Shaping a helical minibinder for a DUF1127 protein

One isoleucine stands out on the target, a DUF1127 domain-containing protein from Pseudooctadecabacter. Both helices of an 84-residue minibinder meet around its side chain, and its backbone takes a hydrogen bond from the binder as well. All structures and binding outcomes described here come from computation, not measurement.

Target sequence: MAYVTDTRTGGFSIFARIAEWRDTAAKSRAQREKYLETKKELNRLSRRELADIGITVGDIERIALEAAKG

Starting binder: GLYREQRNLRSDRRQAERYLRSLKRRARRLSRQVARARGESAARARRLSRQHTSTIIDIVITRMILREIRAAERRVAAEIAANA

Here is the predicted structure of the unmutated complex.
């Protein structure tokens, strides 16, 4: 393969990706999307998995609201 | 090319998986610290609780990013198989 035009600028950083997600909090639509995404993701976890990270199903709404703020 | 893209995606996935494990360890540690602080100092307990919640949010974000990476890995694997 002599030439590759398909590149990722700057390489991958999980920290940068997390920061980008958190930084998109300014608009009402983004806030609702973050709320729903967080709630959906936490609802994917089993009761045991939630306990392992120190939360219960009762915490999900609170955490999702906080994630919406950014 | 496709094989370079596949290697890059695998590397990205491993980085995110390592970080996810570290975040889960941190969340468990913070949960214990919050519980202890509630018996000692309300101000400290609230500060630690905010750190715990922030760590949970980072776990959520990392899981979503991993899902994107894994979907991309599947797409590239299918393209490689189609070109075999």
């Amino acid at each position: 393969m002599a030439y590759v035009t398909d590149t990722r600028t700057g390489g991958f950083s999980i920290f940068a990706r997390i920061a980008e997600w958190r930084d998109t909090a300014a608009k009402s639509r983004a806030q609702r999307e973050k709320y729903l995404e967080t709630k959906k993701e936490l609802n994917r976890l089993s009761r045991r998995e939630l306990a392992d990270i120190g939360i219960t199903v009762g915490d999900i709404e609170r955490i999702a609201l906080e994630a919406a703020k950014g | 090319g496709l094989y370079r893209e596949q290697r890059n995606l695998r590397s990205d996935r491993r980085q995110a998986e390592r970080y996810l494990r570290s975040l889960k360890r941190r969340a468990r540690r913070l949960s214990r610290q919050v519980a202890r602080a509630r018996g000692e100092s309300a101000a400290r307990a609230r500060r630690l609780s905010r750190q715990h919640t922030s760590t949970i949010i980072d776990i959520v974000i990392t899981r979503m990013i991993l899902r994107e990476i894994r979907a991309a890995e599947r797409r590239v694997a299918a393209e490689i198989a189609a070109n075999a």

That isoleucine is the target's Ile53. Each design below makes a few swaps together in the parent sequence, meaning the best binder so far.

What happens with Arg4 to Gln, Asp12 to Ser and His52 to Asn? Computed binding goes down, and the swaps are dropped. On the binder's first helix, Ser12 lacks the aspartate's salt bridge to target Arg8. On the second, Asn52 keeps the hydrogen bond to target Ile53 but no longer rests against Gly54 beside it. This design cannot separate the two losses, and position 4 makes no lasting contact.

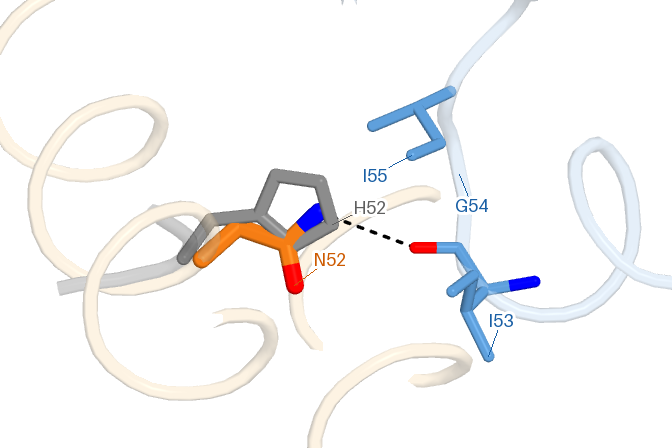
His52 to Asn, with the old side chain in gray, the new one in orange, and target Ile53, Gly54 and Ile55 in blue. Only one of the repeated predictions is pictured each time, with dashes for its possible hydrogen bonds; the text goes by what most predictions agree on, which may be fewer bonds.

How do Gly1 to Ser, Arg63 to Leu and Met64 to Phe fare? Computed binding holds about level, so the parent sequence stays. Leu63 gives up a salt bridge to target Glu41, and Phe64 keeps target Glu37 while leaving Trp21 and Glu41. Position 1 has no stable partner. The lost contacts appear dispensable.

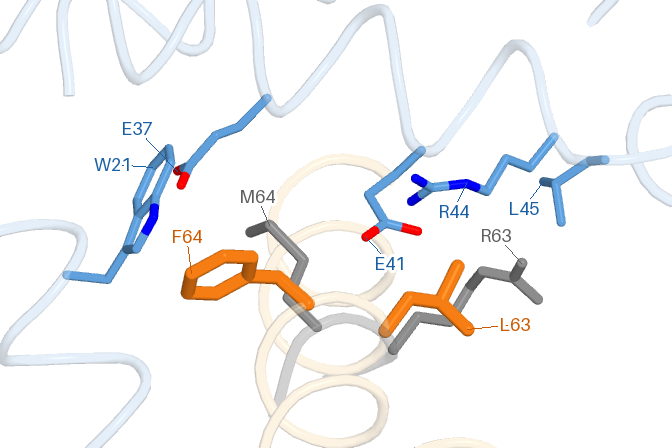
Met64 to Phe and Arg63 to Leu beside target Trp21, Glu37, Glu41 and Leu45.

What about Leu9 to Met, Asp58 to Tyr and Arg63 to Gln? There is little change in computed binding, and nothing is kept. Met9 reaches target Tyr3 and Thr5, and Gln63 hydrogen bonds to target Glu41. Tyr58 lies against target Ile18 and trades a salt bridge with Arg22 for a hydrogen bond, while binder Ser54 and Ile57 let go of that arginine. Gains and losses may cancel.

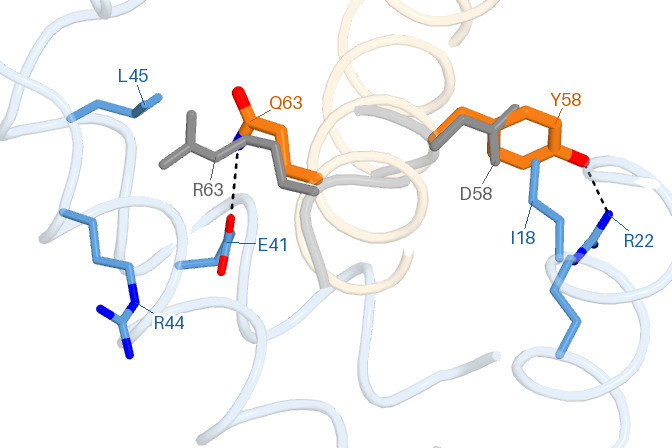
Arg63 to Gln and Asp58 to Tyr with target Ile18, Arg22 and Glu41.

Where do Ala27 to Leu and Arg63 to Asp lead? They take computed binding down and are discarded. Asp63 puts a negative charge beside target Glu41, where repulsion is likely. Leu27 still touches target Ile53, but binder Lys24 and Ile59 lose that residue and Arg28 loses its salt bridge to target Asp52, so the larger side chain may be crowding its neighbors.

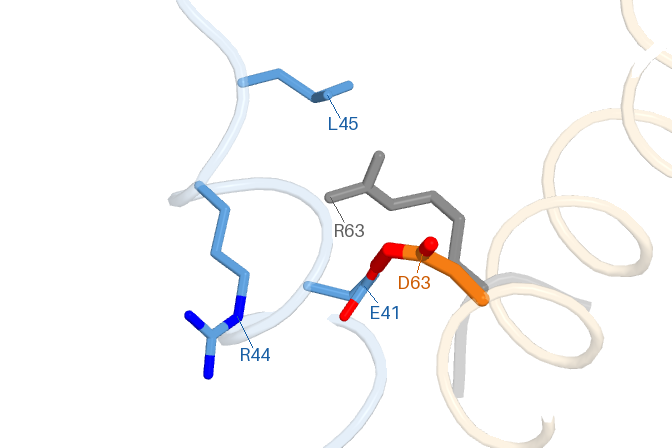
Arg63 to Asp near target Glu41, Arg44 and Leu45.

What comes of Leu9 to Ile with Arg63 to Leu? Computed binding is about the same, and the parent sequence stands. Ile9 picks up target Tyr3 and Thr5, while Leu63 leans on target Glu41 without pairing charges. Position 63 again seems to tolerate a neutral side chain.

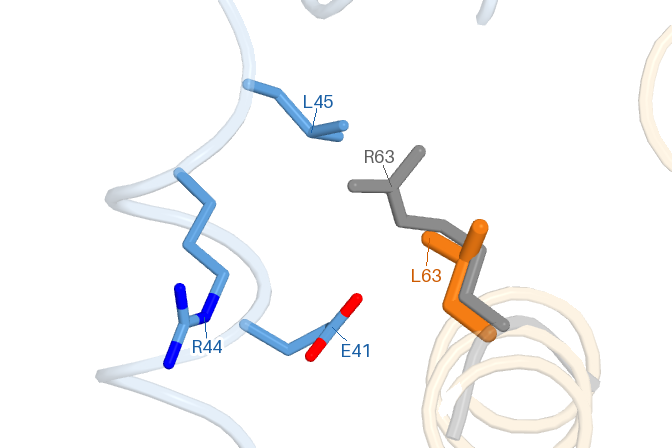
Arg63 to Leu facing target Glu41, Arg44 and Leu45.

How does a design with Arg28 to Gln, Asp58 to Trp and Arg63 to Leu compare? Computed binding goes up, and this becomes the parent sequence. Trp58 abandons the salt bridge to target Arg22 and settles against the hydrophobic Phe15 and Ile18, while binder Ser54 also releases that arginine. Gln28 replaces a salt bridge to target Asp52 with a hydrogen bond to its backbone, and Leu63 touches target Glu41. Covering nonpolar surface with a broad ring is a plausible gain, though no swap is tested alone.

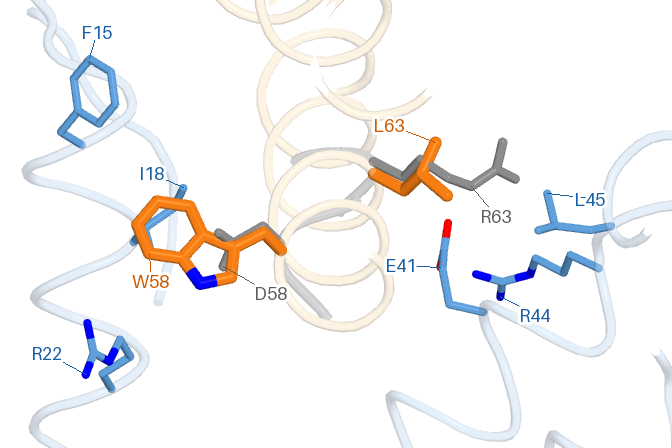
Arg63 to Leu and Asp58 to Trp with target Phe15, Ile18, Arg22 and Glu41.

What follows from Gln28 to Arg, Trp58 to Asp and Thr62 to Ile? Computed binding falls, so the design is set aside. The salt bridges to target Asp52 and Arg22 return, and Ile62 sits more fully on target Ile14 and Ile18 than threonine does. These contacts apparently cannot replace what the outgoing residues provide.

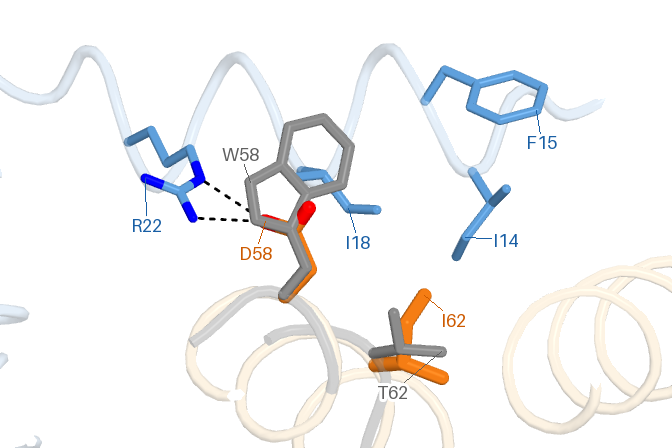
Trp58 to Asp and Thr62 to Ile among target Ile14, Phe15, Ile18 and Arg22.

What do Tyr3 to Arg, Gln15 to Glu and Met64 to Ile do? They leave computed binding roughly unchanged and are not adopted. Glu15 stays against target Phe12 but loses the hydrogen bonds to the backbone there and at Ile14. Ile64 retains target Glu41 and leaves Trp21 and Glu37. Binder position 3 has no regular contact either way.

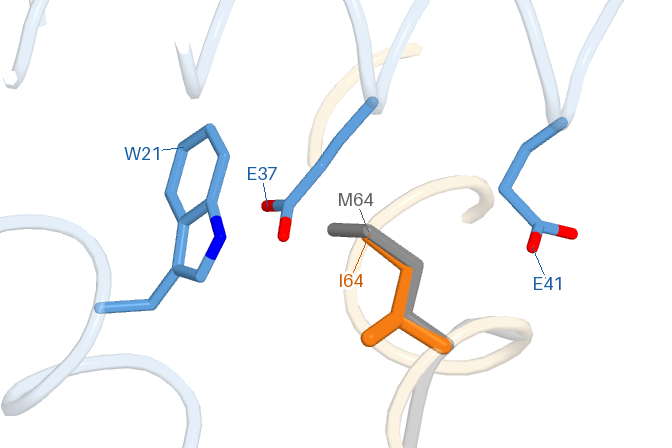
Met64 to Ile beside target Trp21, Glu37 and Glu41.

And Thr53 to His, Ile61 to Met and Met64 to Val? Computed binding goes down, leaving the parent sequence in place. The binder's His53 exchanges the threonine's hydrogen bond to target Arg62 for one to Glu66. Met61 keeps target Ile18 and Trp21, while the shorter Val64 loses Trp21. Since other designs tolerate that loss at position 64, suspicion leans toward the other swaps.

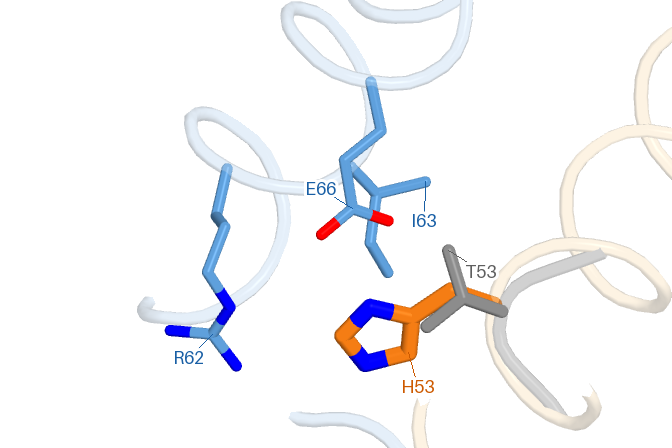
Binder Thr53 to His with target Arg62, Ile63 and Glu66.

How do Asn8 to Asp, Asp12 to Thr and Trp58 to Asp turn out? The result is lower computed binding, and none carries forward. Asp8 finds no steady partner, and Thr12 loses the aspartate's hold on target Tyr3, Arg8 and Phe12. Asp58 again trades target Phe15 and Ile18 for Arg22, so either region could be responsible.

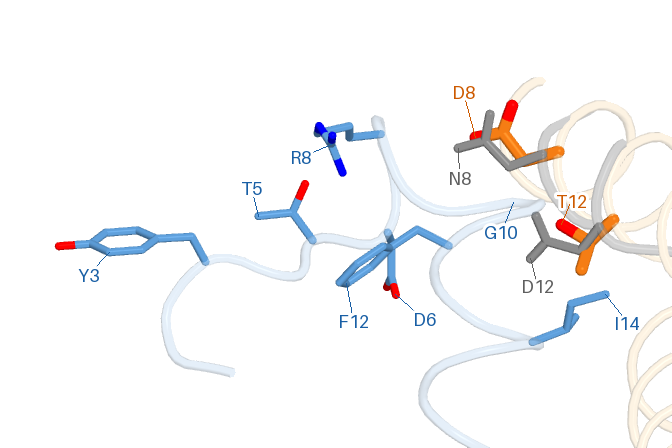
Asp12 to Thr and Asn8 to Asp near target Tyr3, Arg8, Gly10, Phe12 and Ile14.

What do Lys24 to Tyr and Arg67 to Phe bring? Computed binding drops, and neither swap is kept. Tyr24 rests on target Ile53 as the lysine does. Phe67 removes a positive charge from beside target Arg44, but it only grazes that residue and cannot form the salt bridge to target Glu41, which binder Leu63 also leaves. Losing that charge pair is a likely cost, though the tyrosine may share the blame.

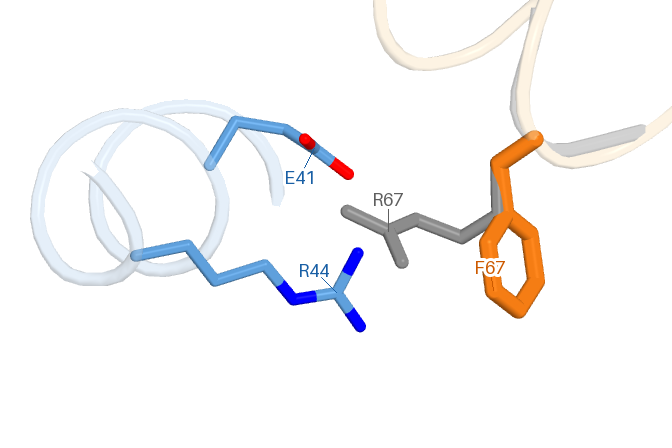
Arg67 to Phe beside target Glu41 and Arg44.

What if Asn8 to Asp and Trp58 to Asp come with Ile65 to Leu? Computed binding goes down here too, and the parent sequence remains. Asp8 now forms a salt bridge with target Arg8 and Asp58 with Arg22, but Leu65 keeps target Arg17 while losing Ile14 and Ile18. Every design that removes Trp58 has slipped, which suggests the ring matters.

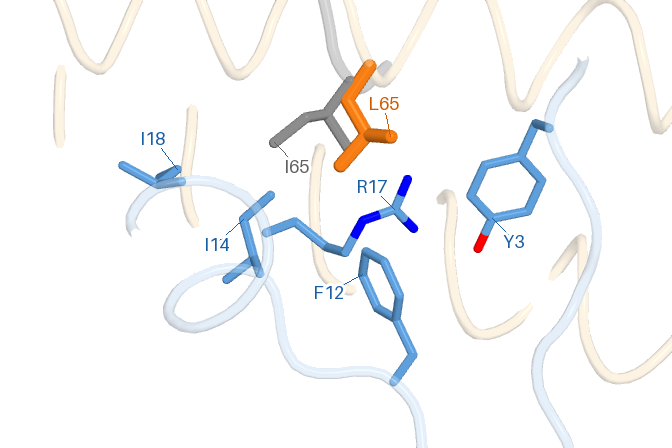
Ile65 to Leu with target Ile14, Arg17 and Ile18.

What is the effect of Asp12 to Gln, Ile56 to Val and Met64 to Arg? Computed binding hardly moves, so the parent sequence is retained. Gln12 touches target Val4 and Phe12 but has no salt bridge to Arg8. The smaller Val56 still reaches target Ile55 and Ile63, though not Ile53, and Arg64 lies against target Glu37 with its charge near Arg17. The contacts do not explain why these changes cost so little.

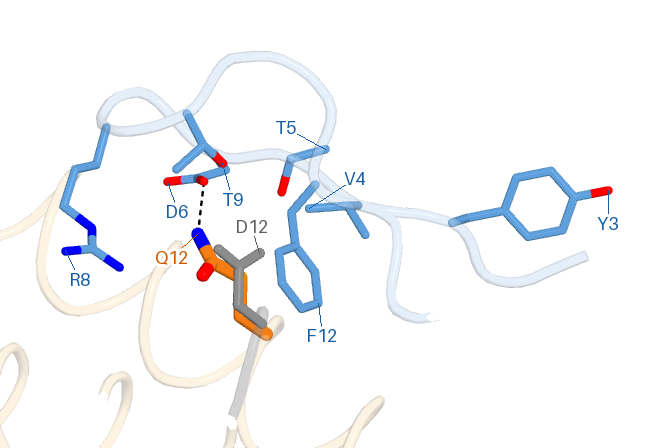
Asp12 to Gln near target Tyr3, Val4, Arg8 and Phe12.

How about Asp12 to Ser, Gln15 to Met and Arg47 to Glu? Computed binding rises, and all three enter the parent sequence. Ser12 and Met15 only brush target Phe12, giving up the salt bridge to target Arg8 and the hydrogen bonds nearby, while Glu47 has no lasting partner. The contacts offer no clear reason for the gain. Ser12 is evidently acceptable here, which hints that His52 to Asn is the costly swap in the first design.

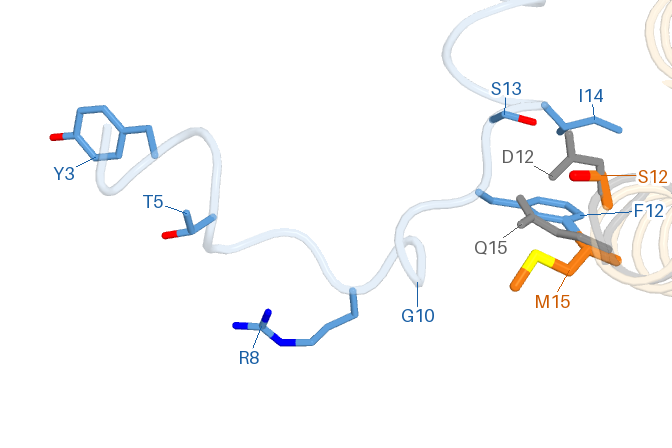
Asp12 to Ser and Gln15 to Met with target Tyr3, Arg8, Phe12 and Ile14.

What results from Lys24 to Arg and Glu68 to Val? Computed binding goes up, making this the parent sequence. Arg24 stays on target Ile53 and adds a salt bridge to Asp52 next to it. Val68 gives up the glutamate's salt bridge to target Arg17 and finds no replacement. The new charge pair may help, but the binder also shifts on the target, so neither swap can take sole credit.

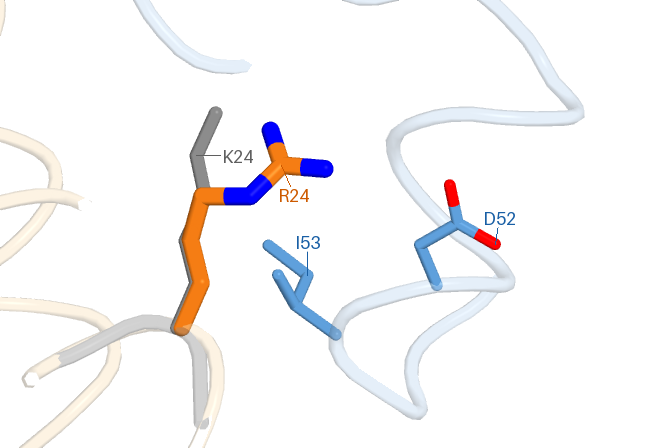
Lys24 to Arg beside target Asp52 and Ile53.

How do Ile57 to Met and Arg67 to Trp compare? Computed binding goes down sharply, and both are dropped. Met57 keeps target Ala67 but loses Glu66. Trp67 merely skims target Arg44 and has no salt bridge to Glu41. Both designs with an aromatic ring at binder position 67 lose ground, which suggests the arginine is needed, although Met57 may add to this larger fall.

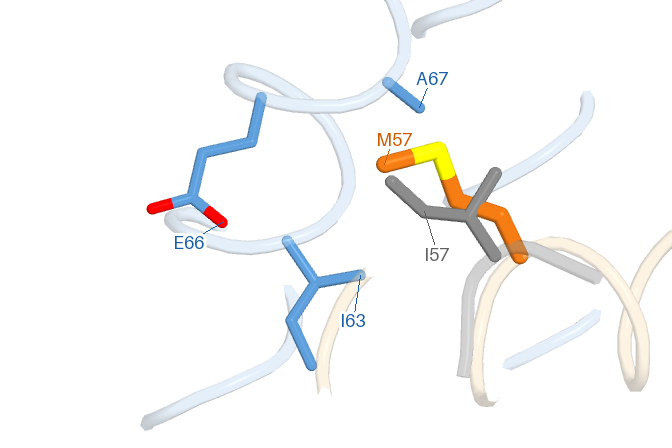
Ile57 to Met with target Ile63, Glu66 and Ala67.

Which design is best overall? It is the one that adds Arg24 and Val68 to the earlier Ser12, Met15, Gln28, Glu47, Trp58 and Leu63. Its computed binding is far above that of the starting binder, and its interface is predicted with confidence.

Final binder: GLYREQRNLRSSRRMAERYLRSLRRRAQRLSRQVARARGESAARARELSRQHTSTIIWIVITLMILRVIRAAERRVAAEIAANA

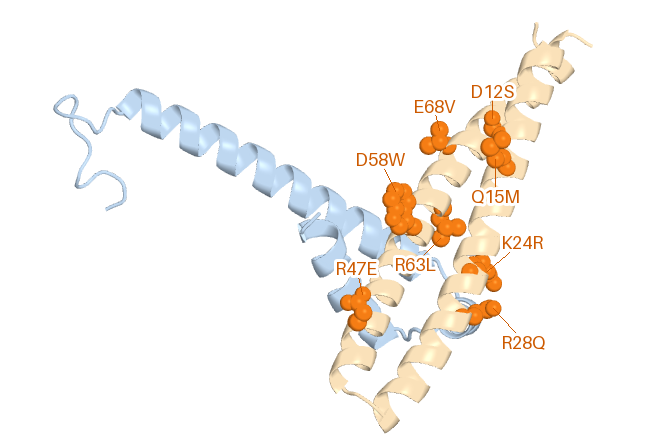
The whole final complex, with the target pale blue, the binder pale orange, and the side chains that differ from the start as orange spheres.

What does this target want from a binder? The predictions favor a close fit around target Ile53, made by the binder's small Ala27 and hydrophobic Ile56 and Ile59. At its edge, Arg24 pairs with target Asp52, while Gln28 and His52 hydrogen bond to the target's backbone. Along the second helix, they favor a small polar Thr53 at target Arg62, branched nonpolar side chains at 57 and 60, and a positive Arg67 at target Glu41. They also prefer tryptophan to aspartate at 58, although Trp58 is not among the final model's steady contacts.

Binder position 63 accepts neutral side chains, 64 tolerates several kinds, and the polar contacts of 12, 15 and 68 appear expendable. The predictions argue against a negative charge at 63 or an aromatic ring at 67 and, less certainly, against more bulk at 27 or replacing His52, Thr53 or Ile57. Each of these cautions is inferred from swaps made alongside others.